Engineer: A lone tryptophan sits in a loop beside a glutamate-rich surface on our target, the glutaredoxin domain of Schizosaccharomyces pombe monothiol glutaredoxin-4.

The target sequence is: NERLSTLTNAHNVMLFLKGTPSEPACGFSRKLVGLLREQNVQYGFFNILADDSVRQGLKVFSDWPTFPQLYIKGEFVGGLDIVSEMIENGELQEMLPN

The starting antibody Fv is: VH: QVQLQESGPGLVKPSETLSLTCTVSGFSVNKAIWHWVRQAPGKGLEWLGVISRNGKTHYNTPFTSRLTISVDTSKNQFSLKLSSVTAADTAVYYCARQYPLMLGHWGQGTLVTVSS VL: EIVLTQSPDFQSVTPKEKVTITCRASQSVKRNLHWYQQKPDQSPKLLIKHASIRDSGIPSRFSGSGSGTDFTLTINSLEAEDAATYYCQQLKKKIMTFGQGTKLEIK

Backbone model:
């Protein structure tokens, strides 16, 4: 849990995805990366395929079974579905740190 | 720690304007999304409206002609005005802070009675 | 507007009983359905977020499930302190709605 807390707090906005932003490894990760680019969001990332203990640990940490996962100021915000709805709602930019 | 406190008159006469203020402590009012929700005695929760960081508002349909939500950054407050009130507007009024798609922090609520 | 319909409106319950409350949305809200507990003379308290995630400090006897239009809140071994009114809530396109509420009372 200390390592997961450190990773989720490594940047004000942290994305945990399958692959990297330049080479997403699944369709859901690719879509979320695209949404963040369209919203001009600056973020750090972690490729959960590179570390299975982080991958499995984050499912418990967030109580969320799938990836991608987005964290803002260390708090789990959601995956593709939730972030998509936040964008449609106009609220993602309003939750970003200044 | 973020704290929300509603304040305003507990009694309002019919046809007048109900005016409430939510004082925000421990967080800047211009950096979050804020809601008003009310609950008539013995009834369920009724969403009134929301104000976004940029000042844009959205109101529940029955209230679009009577409701105004605003922000005063100098006092770190946001406010509710509901005009032309009737007894049907008697309720406990809550202010609340939005988290992702839900309301994570609520004020304690304040009862407003509309009566002569 | 998305209408949320809860069932039942009221239920008289016995401690240690398993209790199930449902919420049906008039159109899909995916997993963006949240549950609140409200005890008499108190503000609502966030209980379950995003259909299935307990908020911090919520006992494990509370669980949520569902997606799309049909959602369930389960209390797996009711305690006396769980007597309260429970509400589901959604937010879509800046319009929030609540279910009508489900009141649980102890027999």
């Amino acid at each position: 849990n200390e390592r997961l807390s450190t990773l989720t707090n490594a940047h004000n906005v942290m994305l945990f995805l399958k692959g990297t932003p330049s080479e997403p490894a699944c369709g859901f990760s690719r879509k979320l990366v695209g949404l963040l680019r369209e919203q001009n969001v600056q973020y750090g990332f972690f490729n959960i395929l590179a570390d299975d203990s982080v991958r499995q640990g984050l499912k418990v940490f967030s109580d969320w079974p799938t990836f991608p996962q987005l964290y803002i100021k260390g708090e789990f915000v959601g995956g593709l579905d939730i972030v998509s709805e936040m964008i449609e709602n106009g609220e993602l930019q309003e939750m970003l740190p200044n | 720690q973020v704290q929300l406190q509603e304040s305003g008159p507990g009694l309002v006469k019919p046809s007048e304007t109900l005016s409430l203020t939510c004082t925000v402590s421990g967080f800047s009012v211009n950096k979050a999304i804020w809601h008003w929700v009310r609950q008539a005695p013995g009834k369920g929760l009724e969403w009134l409206g929301v104000i976004s960081r940029n000042g844009k508002t959205h109101y529940n349909t029955p209230f679009t002609s009577r409701l105004t939500i605003s922000v005063d950054t100098s006092k770190n407050q946001f406010s509710l005005k509901l005009s032309s009130v009737t007894a049907a507007d008697t309720a406990v009024y809550y202010c609340a802070r939005q988290y992702p798609l839900m309301l994570g922090h609520w004020g304690q609520g304040t009862l407003v009675t509309v009566s002569s | 507007e998305i209408v949320l319909t809860q069932s039942p409106d009221f239920q008289s319950v016995t401690p240690k009983e398993k209790v199930t409350i449902t919420c049906r949305a008039s159109q899909s809200v995916k997993r963006n359905l949240h549950w609140y507990q409200q005890k008499p003379d108190q503000s609502p308290k966030l209980l379950i977020k995003h259909a299935s995630i307990r908020d911090s400090g919520i006992p494990s006897r509370f669980s949520g499930s569902g997606s799309g239009t049909d959602f369930t809140l389960t209390i797996n071994s009711l305690e006396a302190e769980d007597a309260a009114t429970y509400y589901c809530q959604q937010l879509k396109k800046k319009i929030m709605t609540f279910g009508q509420g489900t009141k649980l009372e102890i027999k």

How should I read the results?

Analyst: Every judgment about binding comes from a prediction, and the structures, too, are computed rather than measured. Numbering runs sequentially along each chain, with no antibody scheme. Binder residues carry VH or VL, and all others belong to the target. Each mutant is compared with the template, the best design so far.

Engineer: What does VL I53Q do in CDR-L2?

Analyst: Predicted affinity is about the same, so the template stays. Isoleucine rests against target W64, while glutamine cannot be placed reliably. That particular contact seems to matter little.

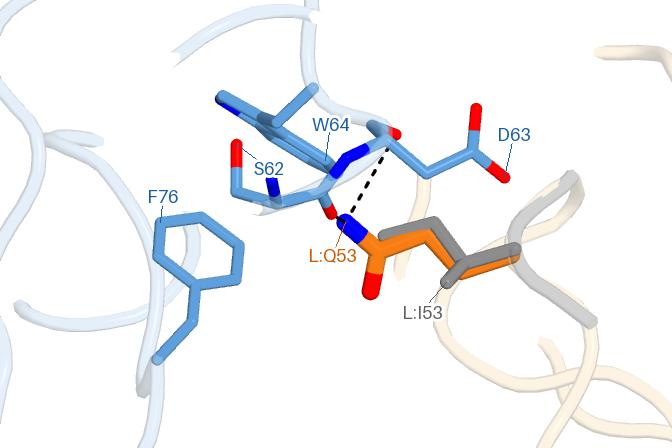
VL I53Q, with the old side chain gray, the new one orange, and target S62, D63, W64 and F76 blue. Each close-up shows one of several predicted models, with close polar atoms joined by dashes; the discussion ignores those that don't recur across predictions.

Engineer: And VH S52Y, in CDR-H2?

Analyst: It comes out ahead in the prediction and becomes the template. Serine hardly reaches target E94, whereas tyrosine lies against it. The larger ring probably fills space beside that helix.

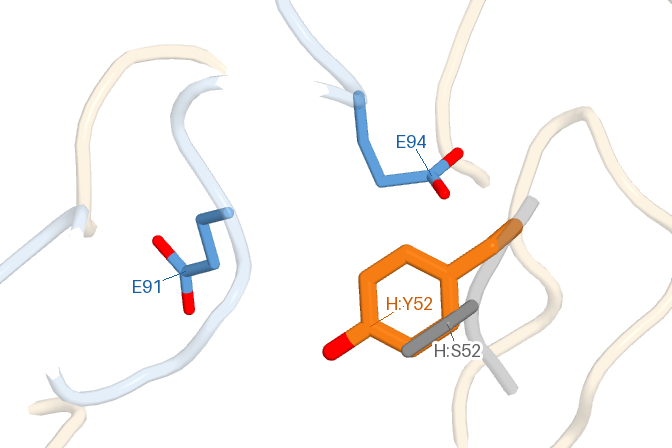
VH S52Y beside target E91 and E94.

Engineer: What about VH R53P/VL H91 in place of leucine, that is, VH R53P/VL L91H?

Analyst: The pair is computed to be favorable, and both carry forward. In CDR-H2, proline gives up arginine's hydrogen bonds to the backbone of Q93, E94 and L96. In CDR-L3, histidine hydrogen-bonds to E91, where leucine made a backbone bond to N89. The pose shifts, bringing VH F27 onto E75 and VH I33 onto M95, and VH Y52 now bonds to E91. Neither mutation can take the credit from this comparison.

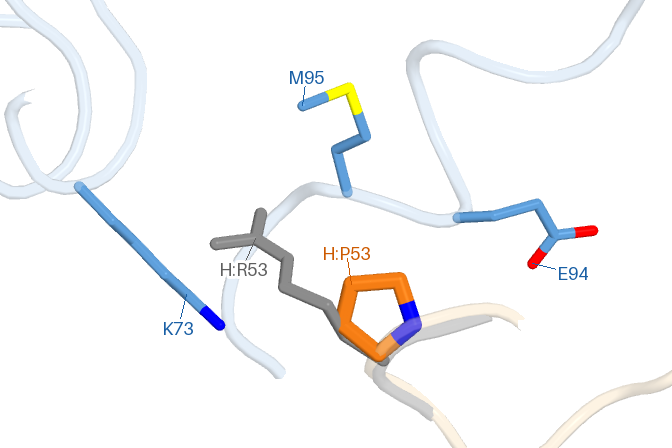
VH R53P near target K73, E94 and M95, with the old binder laid onto the new pose.

Engineer: How does VH Y52K fare?

Analyst: Predicted affinity is far lower, so tyrosine stays. Lysine still touches E94 and bonds to the backbone of N89 and G90, but loses the ring's packing and hydrogen bond with E91. The VH K56 salt bridge to E94 also goes. Even among glutamates, positive charge apparently cannot replace the ring's fit.

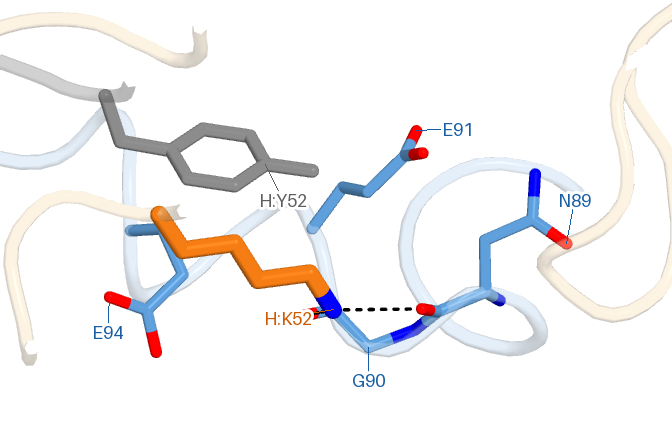
VH Y52K with target N89, G90, E91 and E94.

Engineer: What happens with VH Q98S, in CDR-H3?

Analyst: It is probably a poorer predicted binder and is not kept. Glutamine hydrogen-bonds to E91, while serine, presumably too short, makes no lasting contact. VL K30 also loses its salt bridges to E85 and E88.

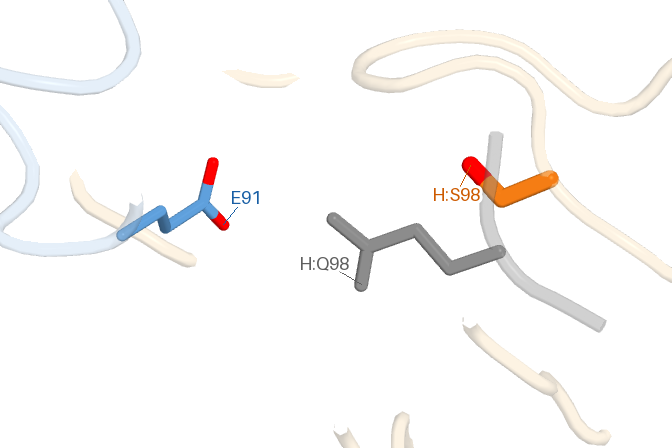
VH Q98S beside target E91.

Engineer: And VH K56E/L101W?

Analyst: That mutant comes out far behind in the prediction. Glutamate in CDR-H2 removes lysine's salt bridge to E94 and may be repelled by this acidic surface. Tryptophan in CDR-H3 keeps leucine's contacts with E85 and M86 and adds N89, while the pose shifts. Charge, bulk or both could be responsible, and neither mutation is kept.

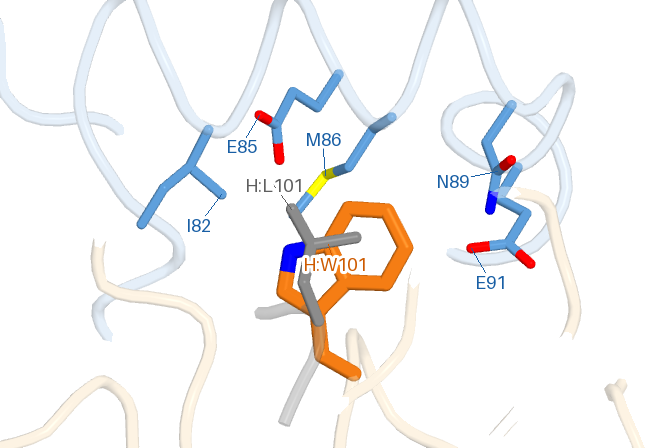
VH L101W among target I82, E85, M86, N89 and E91.

Engineer: What does VH P100V do in CDR-H3?

Analyst: It is computed to be unfavorable on this template, which keeps proline. Proline sits against V77 and I82, whereas valine meets M95 and makes a backbone bond to E91. The pose moves and VH Y52 loses its bond to E91, so the cost may lie in the rearrangement.

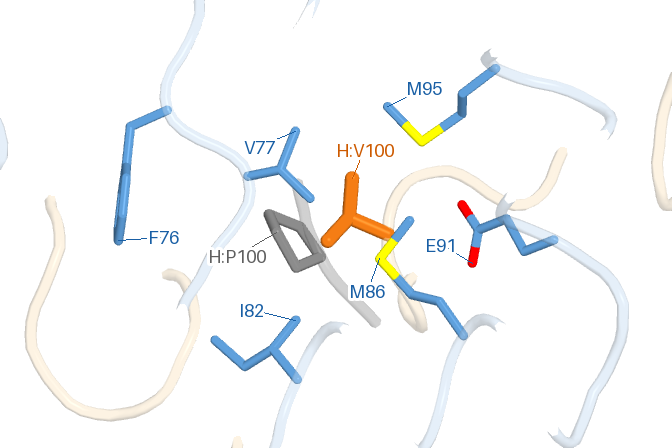
VH P100V with target V77, I82, E91 and M95.

Engineer: How about VL K94L, in CDR-L3?

Analyst: Predicted affinity is lower, and lysine stays. Leucine preserves the backbone bond to N89 and contact with E91, but loses G90 and the salt bridge to E94. The charged tip likely matters here.

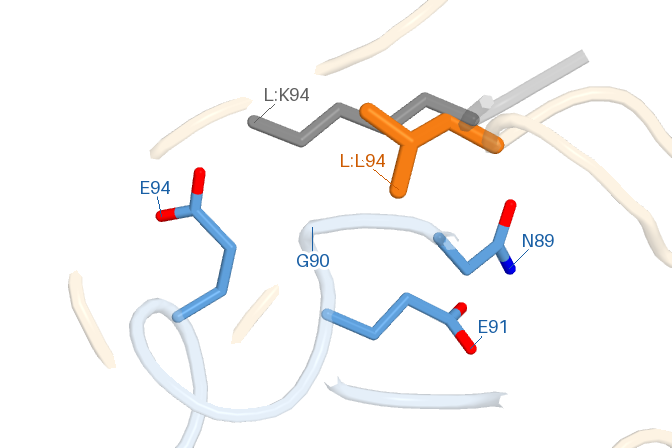
VL K94L near target N89, G90, E91 and E94.

Engineer: And VL H91Y?

Analyst: It comes out behind in the prediction and is set aside. Like histidine, tyrosine touches and hydrogen-bonds to E91, and it adds a backbone bond to N89. Those local contacts do not explain the result, though elsewhere VH P100 leaves V77 and VL K30 loses its bridge to E85.

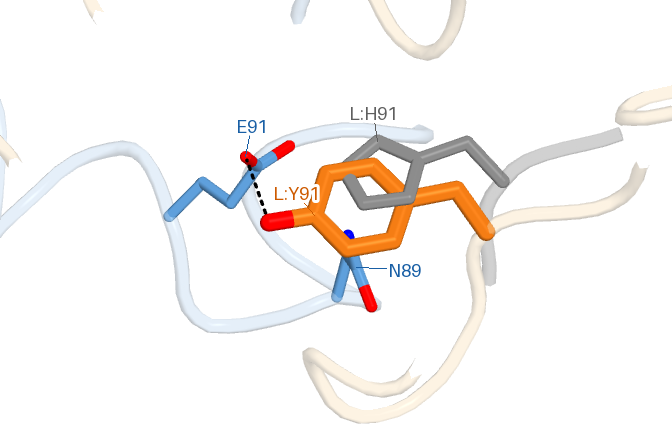
VL H91Y beside target N89 and E91.

Engineer: What comes of VL K30R, in CDR-L1?

Analyst: This is a better predicted binder and the new template. Lysine forms salt bridges with E85 and E88, arginine only with E85. Elsewhere, VH P53 gains M95 and VL H91 gains a backbone bond to N89, while other packing is lost. The charge still suits this acidic helix, but the contacts offer no clear reason for the gain.

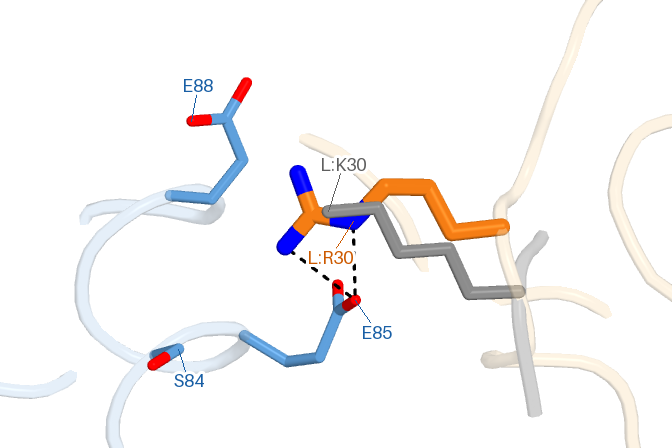
VL K30R with target S84, E85 and E88.

Engineer: What if VL H91L restores the starting residue?

Analyst: Predicted affinity is lower, so histidine remains. Leucine only grazes N89 and E91, losing histidine's hydrogen bonds to them. VH Q98 also loses its bond to E91, which may contribute in this setting.

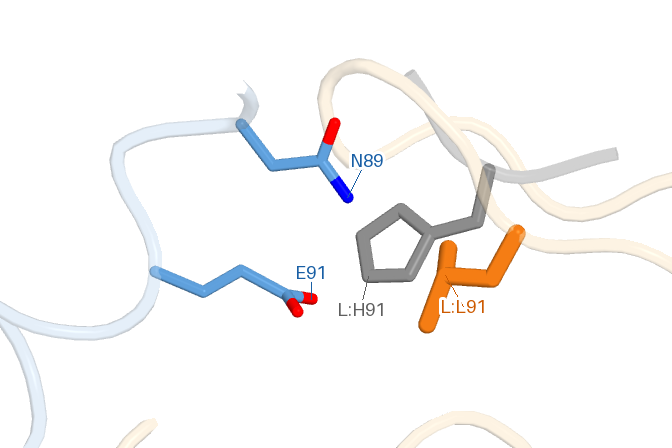
VL H91L near target N89 and E91.

Engineer: And VH P100W?

Analyst: It is computed to be unfavorable and is dropped. Proline touches I82, and tryptophan extends that to W64 and F76. However, VH Q98 loses its bond to E91, and VL K94 its packing against E94. The large ring may reach the hydrophobic patch at the expense of the fit nearby.

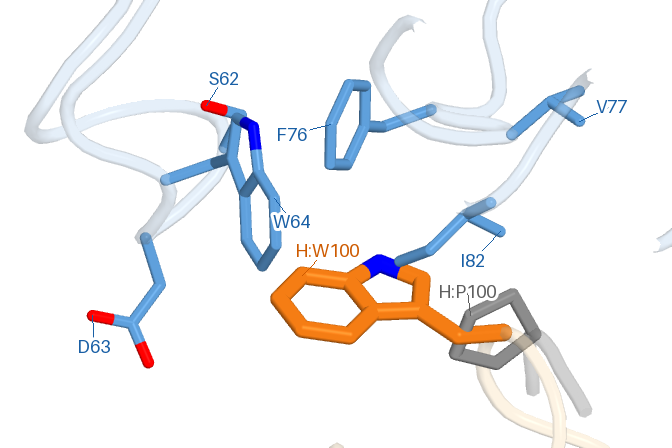
VH P100W among target W64, F76, V77 and I82.

Engineer: How does VL H91Y do now that the template has VL R30?

Analyst: Again it is a poorer predicted binder, and histidine stays. Tyrosine retains the bonds to N89 and E91 and adds packing against E91, but VH F27, VH P53 and VH N54 lose contacts. The larger ring perhaps disturbs how VH sits.

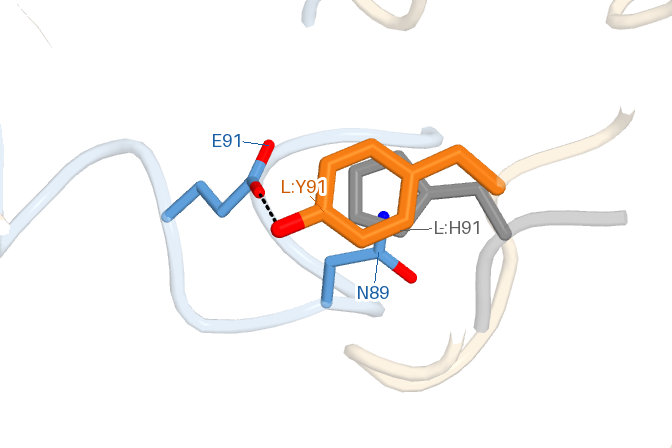
VL H91Y with target N89 and E91.

Engineer: What about VL K93L, in CDR-L3?

Analyst: The mutant comes out behind in the prediction, leaving the template unchanged. Either residue bonds to N89 through its backbone, but neighboring VL H91 loses its own bond there. Removing positive charge near an acidic surface may also cost something.

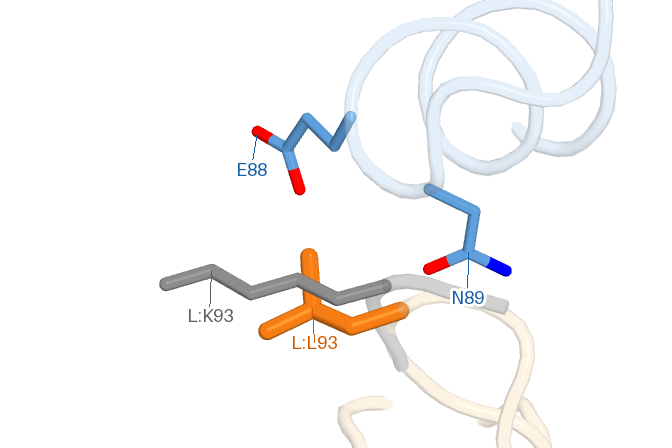
VL K93L beside target E88 and N89.

Engineer: And VL H91K?

Analyst: Predicted affinity is far lower, so it is not adopted. Lysine trades histidine's hydrogen bonds to N89 and E91 for packing and a salt bridge with E91. Meanwhile, VL R30 loses its bridge to E85, and CDR-H2 loses contacts with E94 and M95. The new charge pair apparently cannot offset those losses.

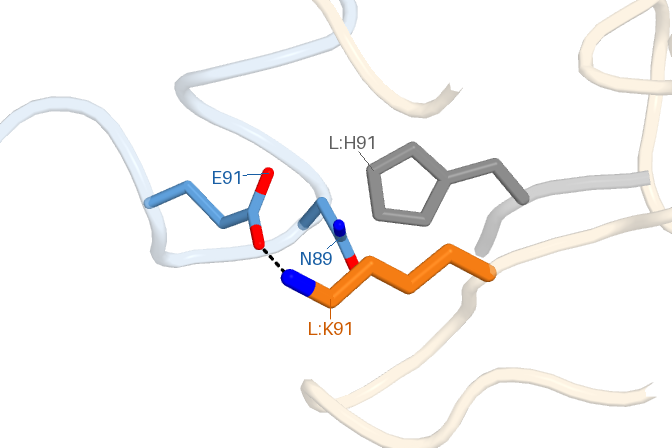
VL H91K near target N89 and E91.

Engineer: What does VL H50I do in CDR-L2?

Analyst: It comes out slightly ahead in the prediction and joins the template. Both residues lie against I82, so the contacts are unchanged. An aliphatic side chain may simply suit that nonpolar partner a little better.

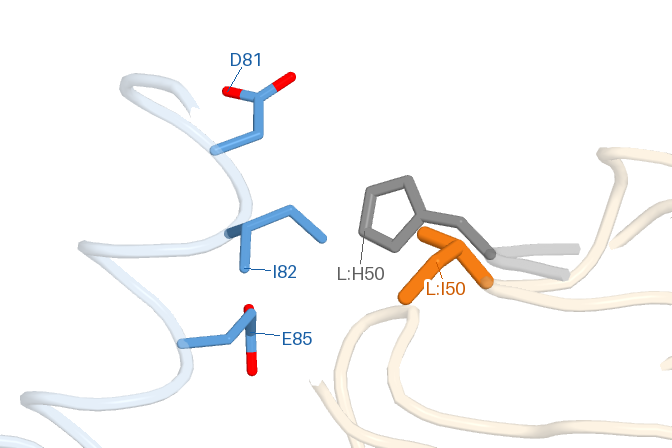
VL H50I with target D81, I82 and E85.

Engineer: How about VL N32S/K93D?

Analyst: Together they are computed to be unfavorable, and neither is kept. In CDR-L1, asparagine and serine both just brush the target. Aspartate retains the backbone bond to N89 but loses lysine's bond to the E88 backbone, and VL H91 loses its bond to N89. Charge repulsion is plausible, though the mutations' effects cannot be separated.

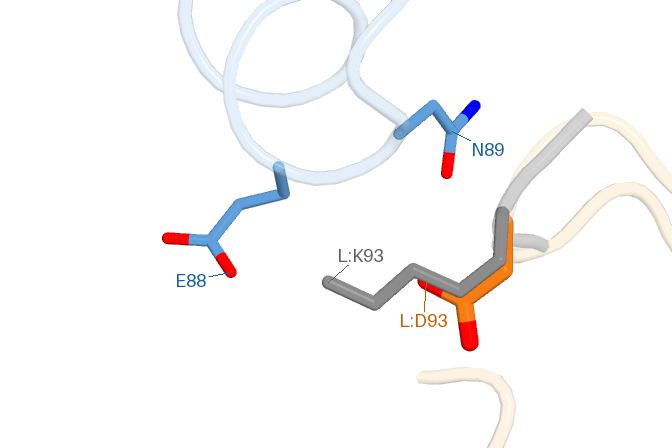
VL K93D beside target E88 and N89.

Engineer: And VL H91L, on the template with VL I50?

Analyst: Predicted affinity is slightly higher, so leucine carries forward. It again gives up histidine's bonds to N89 and E91, but this time VH Q98 keeps its bond to E91, and VL K94 gains one to the G90 backbone. Only VL H50I distinguishes this template from the one where leucine falls behind, suggesting that these positions influence each other.

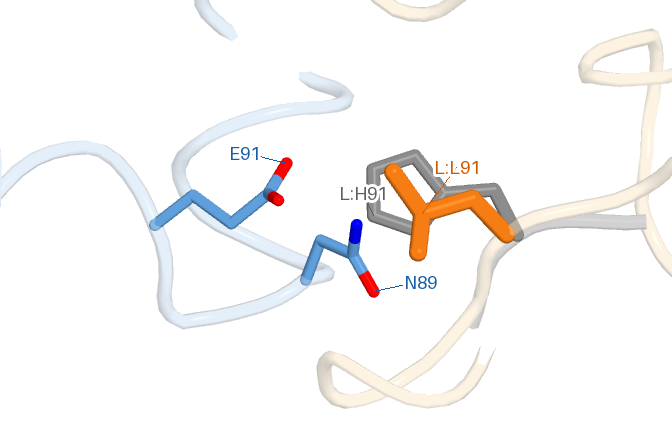
VL H91L with target N89 and E91.

Engineer: What does VH P100V do on this template?

Analyst: It is a better predicted binder and is kept. Proline touches only I82, while valine reaches W64 and F76 as well. VH Y99 trades a hydrogen bond to the F76 backbone for bonds to the backbone of S62 and D63, and VL K49 bonds to the D63 backbone. On the earlier template, valine lands by M95 instead. The intervening VL K30R/H50I/H91L mutations may let it settle into the hydrophobic patch without tryptophan's bulk.

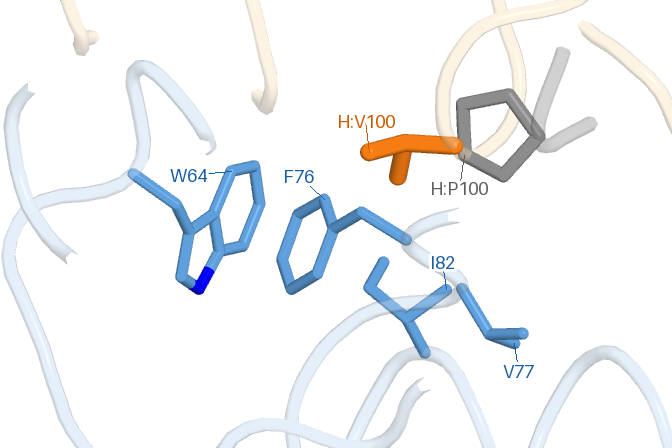
VH P100V among target W64, F76, V77 and I82.

Engineer: Which design is best overall?

Analyst: The one carrying VH S52Y/R53P/P100V and VL K30R/H50I, whose predicted affinity is far higher than the starting design's. Its interface is modelled with confidence, and VL L91 is back to its original identity.

Its sequence is: VH: QVQLQESGPGLVKPSETLSLTCTVSGFSVNKAIWHWVRQAPGKGLEWLGVIYPNGKTHYNTPFTSRLTISVDTSKNQFSLKLSSVTAADTAVYYCARQYVLMLGHWGQGTLVTVSS VL: EIVLTQSPDFQSVTPKEKVTITCRASQSVRRNLHWYQQKPDQSPKLLIKIASIRDSGIPSRFSGSGSGTDFTLTINSLEAEDAATYYCQQLKKKIMTFGQGTKLEIK

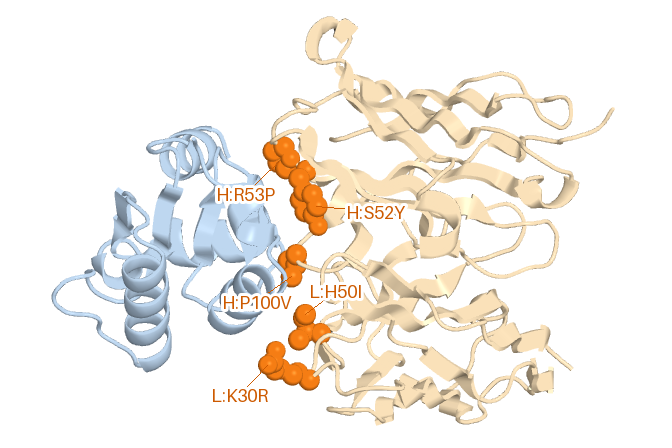
The whole final complex, with the target pale blue, the binder pale orange, and side chains that differ from the start as orange spheres.

Engineer: So what does this target want from a binder?

Analyst: The predictions favor modest nonpolar side chains against W64, F76 and I82, supplied by VH V100 and VL I50, with VH L101 alongside. Around E91 and E94, they favor a ring that both packs and hydrogen-bonds, VH Y52, and probably a polar side chain with the reach of VH Q98. Positive charge suits VL R30, facing E85 and E88, and VL K94, facing E94. Lysine is also preferred at VL 93, and possibly at VH 56.

They disfavor stripping those charges, and the paired mutants that reverse them both fall behind. Yet lysine at VH 52 or VL 91 is computed to be strongly unfavorable, so charge needs the proper placement. Tryptophan at VH 100 and tyrosine at VL 91 also lower predicted affinity despite adding local contacts. Valine and leucine at those respective positions are favored only in some settings, so each has to be judged with the rest of the interface.